# Shaping a minibinder against DegU

The starting design is a 65-residue minibinder that lays two helices against the transcriptional regulatory protein DegU from unclassified Bacteroidota, possibly a single domain of it. All structures and binding effects here come from a model, with no experiment behind them.

Target: MAIRIALADDHQLVRKGIRLLLESIEGFKVVAEAANGKELIEEIANINRLPDIALIDVNMPVMDGHETVSVLREKYPELRLIALSVNNDLHVIREMVRLGANAYLFKDSSPAVFRTVLQEVLDKGCYYDKQVIESLLIPENMINGHPTRNGYRNLIRSLSSRELEFIKFCCSELTYKEIADKMNISQRTVDGYRESVFDKLEVKSRTGLVLFAFNAGIYLPEN

Starting design: EDPEELFEALWDFFRIIFRSEYRSERRGNDDDGDDDDRDFFEIMFSIVLALLEIFVELKKAEKEQ

Predicted complex (target, then binder):
Amino acid sequence: MAIRIALADDHQLVRKGIRLLLESIEGFKVVAEAANGKELIEEIANINRLPDIALIDVNMPVMDGHETVSVLREKYPELRLIALSVNNDLHVIREMVRLGANAYLFKDSSPAVFRTVLQEVLDKGCYYDKQVIESLLIPENMINGHPTRNGYRNLIRSLSSRELEFIKFCCSELTYKEIADKMNISQRTVDGYRESVFDKLEVKSRTGLVLFAFNAGIYLPEN
Amino acid sequence: EDPEELFEALWDFFRIIFRSEYRSERRGNDDDGDDDDRDFFEIMFSIVLALLEIFVELKKAEKEQ
């Protein structure tokens, strides 16, 4: 059964190229296309079956990618959201992750990179390059001498020891199924931890959770 | 020959055209009189996209057989 993709990009020729790339990959099908975020949201609402993944250009007229990711994340918590970008603007990537994007892709990536990111997002609900995520970390002294750990401390204290263990596994290469096995719990219980942790930490994707964990010092980026 | 290598080559050409279009947009937001260059890039996009579309359609037709 084909993986269903929705695509929004305001540049008609680029959008067609990305659609053709996606359709060249075994097992993927583009089921909705739009020139802006408003059209994308309308297209998704009008199809009978929710797409599995939405690819969302950052810069679009009428409704840009930032608002689009925010709206779709709120409306469809399980929809995977991938930001499409034309450059290595780390502030844009960080903001899109904070708004709920599961991953980012550069529009001129190779077909192999597209396939890898799509598959990782399907399997794990996240994709990040370790070097990119390290570049997204807030510098230790960025907050004008004000201790950032004060806010993190309160959030960390709200976590049970099992929730903290779950977060650390989320920073690994494990799928949620593999995390369930490692923790000796059901997949439904993993879903419960995910929902509780996302709510407590005000993160909106596993990628956002990983970024939080690195910034808060819960998990140090190693090897 | 390998059909995936042919698709990769066509996609690489698309990426070259895309990067040329991106550089032009990065320079400024006004259309400054390089209408021939923009028309050329759009024609090249269309040709490459047509070739890619033919490749994808032929691949789909083989699977349905």
């Amino acid at each position: 059964m084909a993986i269903r993709i929705a695509l929004a990009d305001d540049h008609q020729l680029v959008r067609k190229g990305i659609r053709l790339l996606l359709e060249s990959i075994e097992g993927f099908k583009v089921v909705a296309e739009a020139a802006n975020g408003k059209e994308l949201i309308e297209e998704i609402a009008n199809i009978n079956r929710l797409p599995d993944i939405a690819l969302i250009d950052v810069n679009m007229p009428v409704m840009d990618g930032h608002e689009t990711v925010s709206v779709l994340r709120e409306k469809y918590p399980e929809l995977r959201l991938i930001a499409l970008s034309v450059n290595n603007d780390l502030h844009v990537i960080r903001e899109m992750v904070r708004l709920g994007a599961n991953a980012y892709l550069f529009k001129d990536s190779s077909p192999a990179v597209f396939r890898t990111v799509l598959q990782e997002v399907l399997d794990k609900g996240c994709y990040y390059d370790k070097q990119v995520i390290e570049s997204l970390l807030i510098p230790e002294n960025m907050i004008n001498g004000h201790p950032t750990r004060n806010g993190y401390r309160n959030l960390i204290r709200s976590l049970s020891s099992r929730e903290l263990e779950f977060i650390k596994f989320c920073c690994s290469e494990l799928t949620y199924k593999e995390i369930a096995d490692k923790m000796n719990i059901s997949q439904r219980t993993v879903d419960g931890y995910r929902e509780s942790v996302f709510d407590k930490l005000e993160v909106k994707s596993r990628t956002g959770l990983v970024l939080f964990a690195f910034n808060a010092g819960i998990y140090l980026p190693e090897n | 020959e390998d059909p995936e290598e042919l698709f990769e080559a066509l996609w690489d050409f698309f990426r070259i055209i895309f990067r040329s279009e991106y550089r032009s947009e990065r320079r400024g937001n006004d259309d400054d009189g390089d209408d021939d260059d923009r028309d050329f890039f759009e024609i090249m996009f269309s040709i490459v996209l047509a070739l890619l579309e033919i490749f994808v359609e032929l691949k789909k037709a083989e699977k349905e057989q």

Binder helix 1 rests F7, W11, F14 and F18 on a largely nonpolar target surface that includes V14, G17, L21 and P111, while binder R15 and R19 reach the target's D108 loop. Helix 2 runs along target L13, K16, L20 and S24. Each step is compared with the template, the best design so far.

## The periphery and the D108 loop

Step 1. Binder A61, on helix 2, has no steady contact with the target. What does A61I do?

Prediction: The swap is neutral, and the template stays. The variant cannot be placed with confidence, so its contacts offer no lesson.

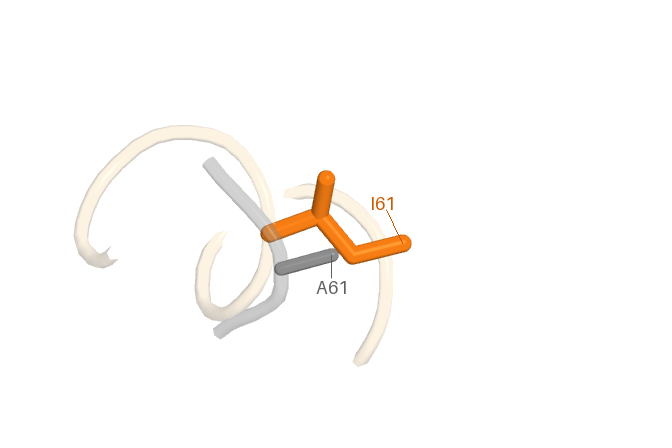
A61I has no target residue near enough to draw; in the close-ups, old side chains are gray, new ones orange and target residues blue. Each close-up shows one of several predicted models, with close polar atoms joined by dashes; the description keeps to bonds found in a majority of the models.

Step 2. Binder F18 lies against target V14, V86, K107 and D108. How does F18M fare?

Prediction: It ranks better and becomes the template. M18 gives up target V86 but keeps the rest. Binder W11 now reaches target I18, binder F14 reaches target V14, and binder Y22 hydrogen-bonds to target K107. Flexible methionine may let its neighbors settle closer than a rigid ring does.

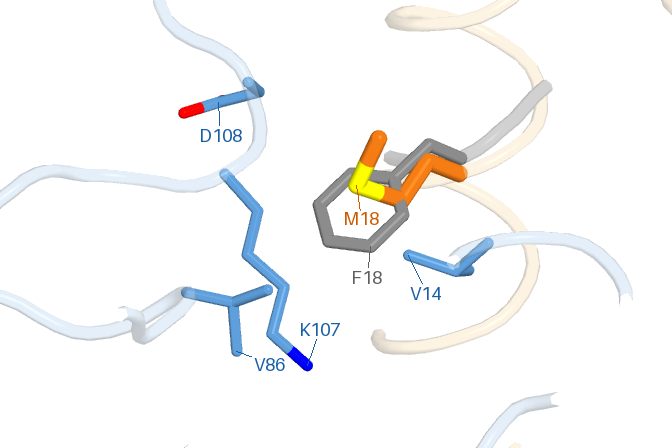
F18M beside target V14, V86, K107 and D108.

Step 3. Binder L51, on helix 2, makes no lasting target contact. What follows from L51D?

Prediction: The design ranks far better, and D51 is carried forward. It makes no steady contact either, and binder Y22 loses its bond to target K107. The contacts do not explain the gain, which may arise within the binder itself.

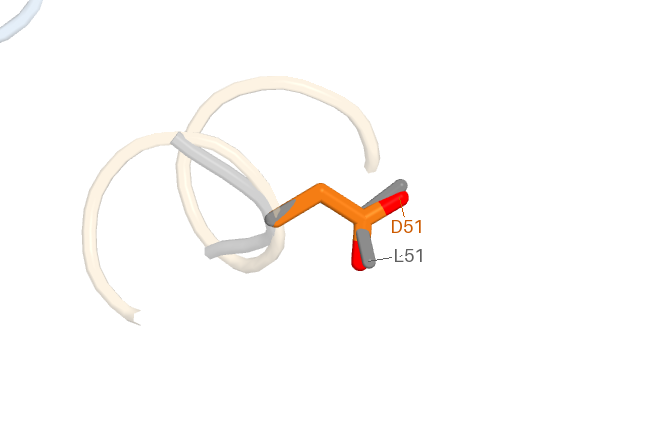
L51D, with no target residue close enough to show.

## The target's L13 and K16 face and nearby charges

Step 4. Binder L49 sits against target L13 and K16. What is the effect of L49A?

Prediction: It is strongly deleterious and is dropped. No reliable pose emerges. Alanine probably leaves uncovered the nonpolar surface that this template relies on leucine to bury.

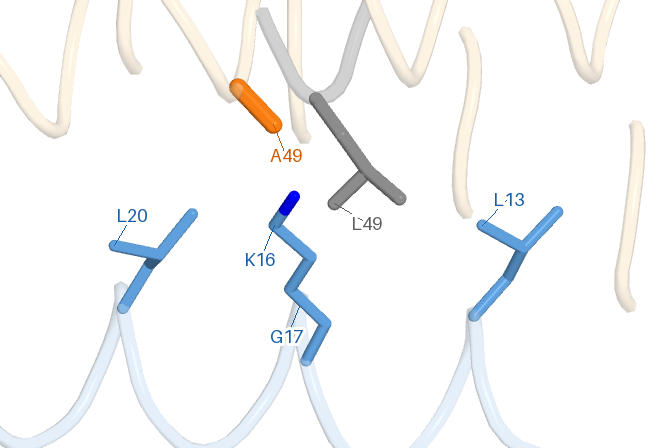
L49A with target L13, K16, G17 and L20.

Step 5. Binder R19 leans on target D108 and forms a salt bridge with it. How does R19D compare?

Prediction: The variant is expected to bind far worse, so R19 stays. Its placement is uncertain, but exchanging an attractive pair for neighboring negative charges is a likely cause.

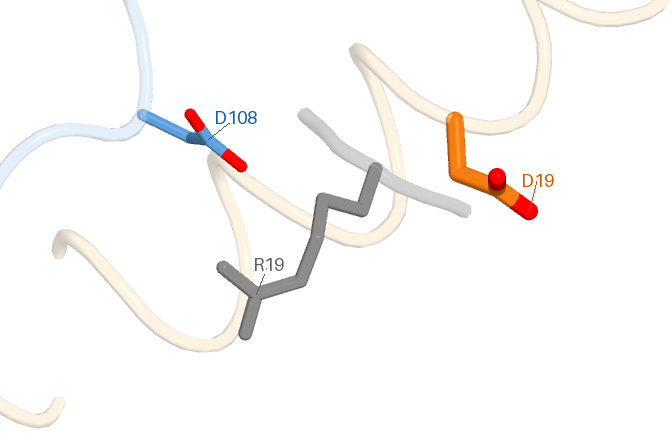
R19D next to target D108.

Step 6. Binder E53 forms a salt bridge with target K16 and touches target L20. What happens with E53W?

Prediction: It ranks worse and is set aside. W53 still meets target L20, but the bridge is gone. Added bulk apparently cannot replace the charge pairing.

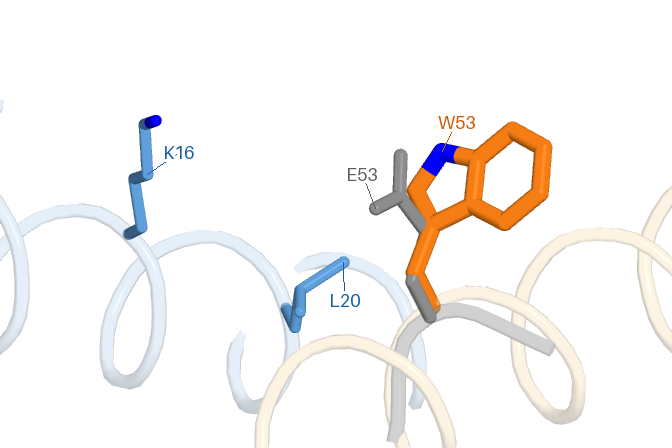
E53W with target K16 and L20.

Step 7. In the template, binder E42 rests on target L13. What does E42L do?

Prediction: Modelled binding is far worse, and E42 remains. L42 only grazes target L13, and binder F45 loses target H11, although binder Y22 regains its bond to target K107. The swap may shift helix 2, so a nonpolar neighbor does not guarantee that leucine fits.

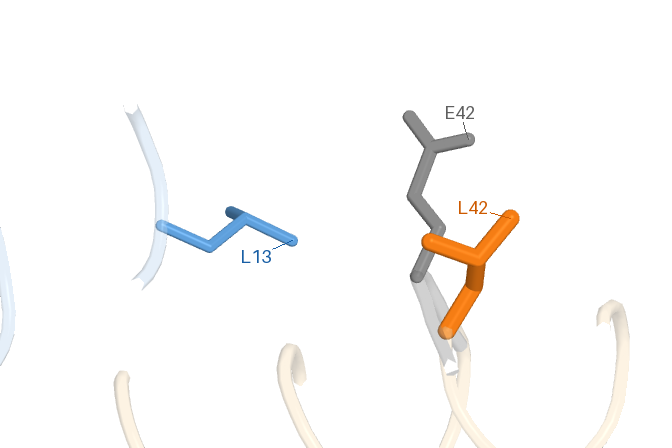
E42L beside target L13.

Step 8. Binder F45 covers target H11, L13 and V14. How does F45W fare?

Prediction: The swap is deleterious and is not kept. W45 meets the same target residues, but binder E42 loses target L13. The larger ring may crowd the site.

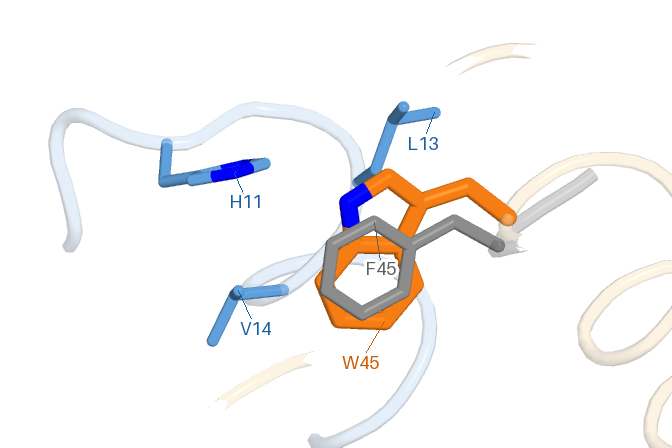
F45W with target H11, L13 and V14.

Step 9. Binder L49 still touches target L13 and K16. What about L49K?

Prediction: It ranks far worse, leaving the template unchanged. The model finds no dependable pose. Lysine plausibly suffers from bringing a positive charge to a nonpolar patch beside target K16.

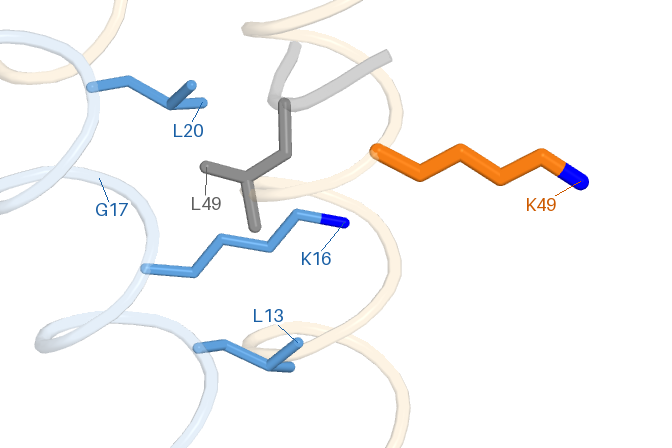
L49K laid onto the template's pose, with target L13, K16, G17 and L20.

## The target's H11 corner and the L21 patch

Step 10. Binder F14 touches target V14 and G17, binder E21 touches and hydrogen-bonds to target H11, and binder F45 covers target H11, L13 and V14. What does F14L+E21L+F45Q do?

Prediction: Together the swaps are strongly deleterious, and none is kept. The pose is unresolved. Losing aromatic cover and a hydrogen bond in one region could account for this, but no single swap can be blamed.

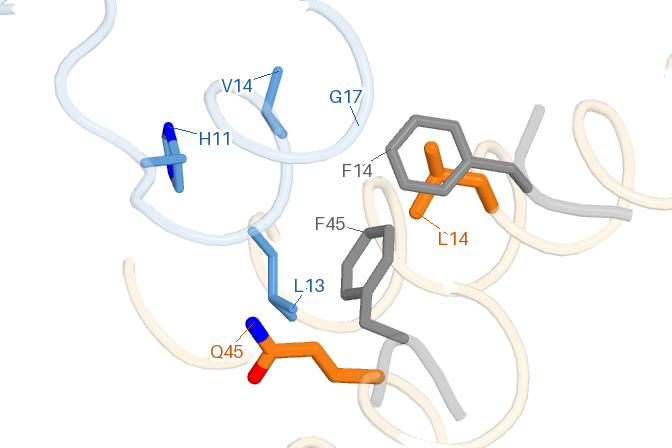
F45Q and F14L with target H11, L13, V14 and G17.

Step 11. Binder F45 again starts on target H11, L13 and V14. How does F45L compare?

Prediction: It is predicted to bind worse, so F45 stays. L45 reaches only target L13. Binder F14 loses target V14 and binder R19 fits less snugly against target D108, while binder Y22 bonds to target K107. With tryptophan also worse, phenylalanine seems the best size match among those tried.

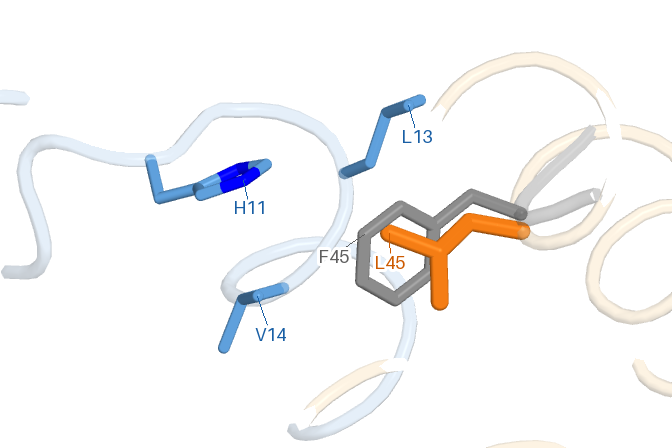
F45L with target H11, L13 and V14.

Step 12. Binder F7 nestles against target L21, S24 and P111. What follows from F7T?

Prediction: The variant ranks far worse and is discarded. It has no trustworthy pose. Small, polar threonine probably cannot span the patch that the ring covers.

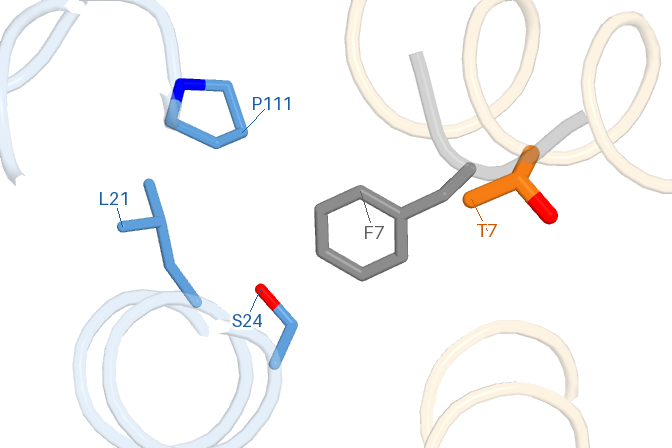
F7T with target L21, S24 and P111.

## Along helix 2 and around target S24

Step 13. Binder E57 has no steady target contact, binder K59 hydrogen-bonds to the backbone of target S24, and binder K63 only brushes target E26 in the template. What does E57G+K59M+K63W do?

Prediction: The combination is beneficial and becomes the template. G57 makes no steady contact, M59 rests on target S24, and W63 spreads over target S24, I25 and E26. Binder F7 trades target P111 for target L20. Broader coverage of this edge may explain the gain, though the swaps cannot be credited separately.

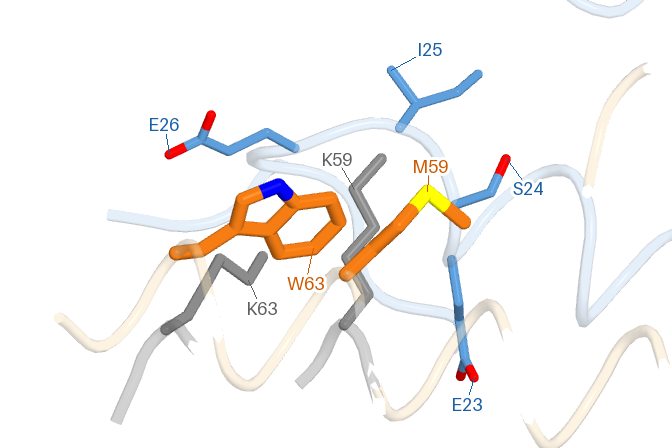
K63W and K59M with target E23, S24, I25 and E26.

Step 14. Binder L52 makes only glancing contact with target L20. What is the effect of L52Q?

Prediction: It is strongly deleterious, and L52 is retained. The variant cannot be positioned reliably. So faint a contact does not explain the loss; leucine may help hold the binder's helices together.

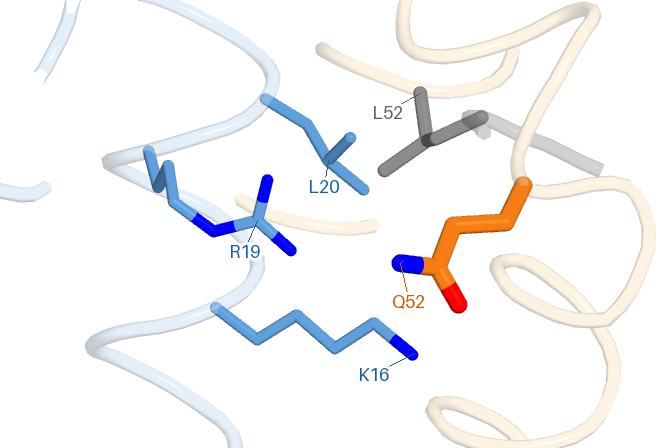
L52Q laid onto the template's pose, with target K16, R19 and L20.

Step 15. Binder E21 touches and hydrogen-bonds to target H11, binder L49 meets target L13 and K16, and binder L58 has no steady contact. How does E21W+L49A+L58Q fare?

Prediction: The set is neutral, so the template stands. W21 lies on target H11 without the hydrogen bond, A49 keeps only target K16, and Q58 makes no steady contact. Binder Y22 bonds to target K107, while binder E4 loses a salt bridge with target R115. L49A alone was costly in step 4, so the accompanying swaps or the newer template may compensate.

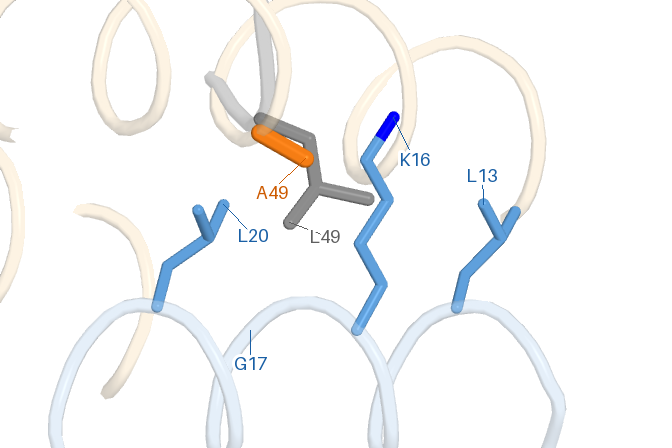
L49A with target L13, K16, G17 and L20.

## What the target wants

The best design comes from step 13 and carries F18M+L51D+E57G+K59M+K63W. It ranks far better than the start, and its interface is predicted with confidence.

Final design: EDPEELFEALWDFFRIIMRSEYRSERRGNDDDGDDDDRDFFEIMFSIVLADLEIFVGLMKAEWEQ

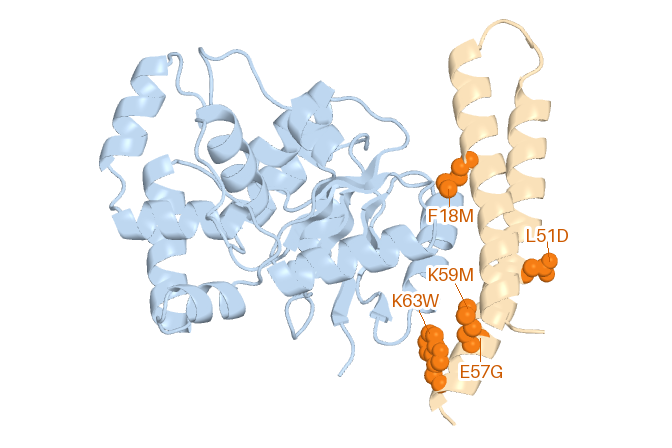
The final complex, with the target pale blue, the binder pale orange and side chains changed from the start as orange spheres.

The predictions favor a nonpolar center: binder F7 over target L20 and L21, F45 over target H11, L13 and V14, and flexible M18 between target V14 and the D108 loop. Binder W11 and F14 also line this center, though neither is tested alone. Leucine is the safest choice at binder positions 49 and 52.

Around the center, they favor complementary charges, with binder R19 facing target D108 and binder E53 facing target K16. Binder E42 is preferred to leucine. Binder M59 and W63 at the target's S24 edge are favored as a set with G57, and D51 helps without steady target contact.

The predictions argue against a small polar residue at binder position 7, tryptophan or leucine at 45, lysine or a lone alanine swap at 49, glutamine at 52, and breaking the salt bridges at 19 and 53.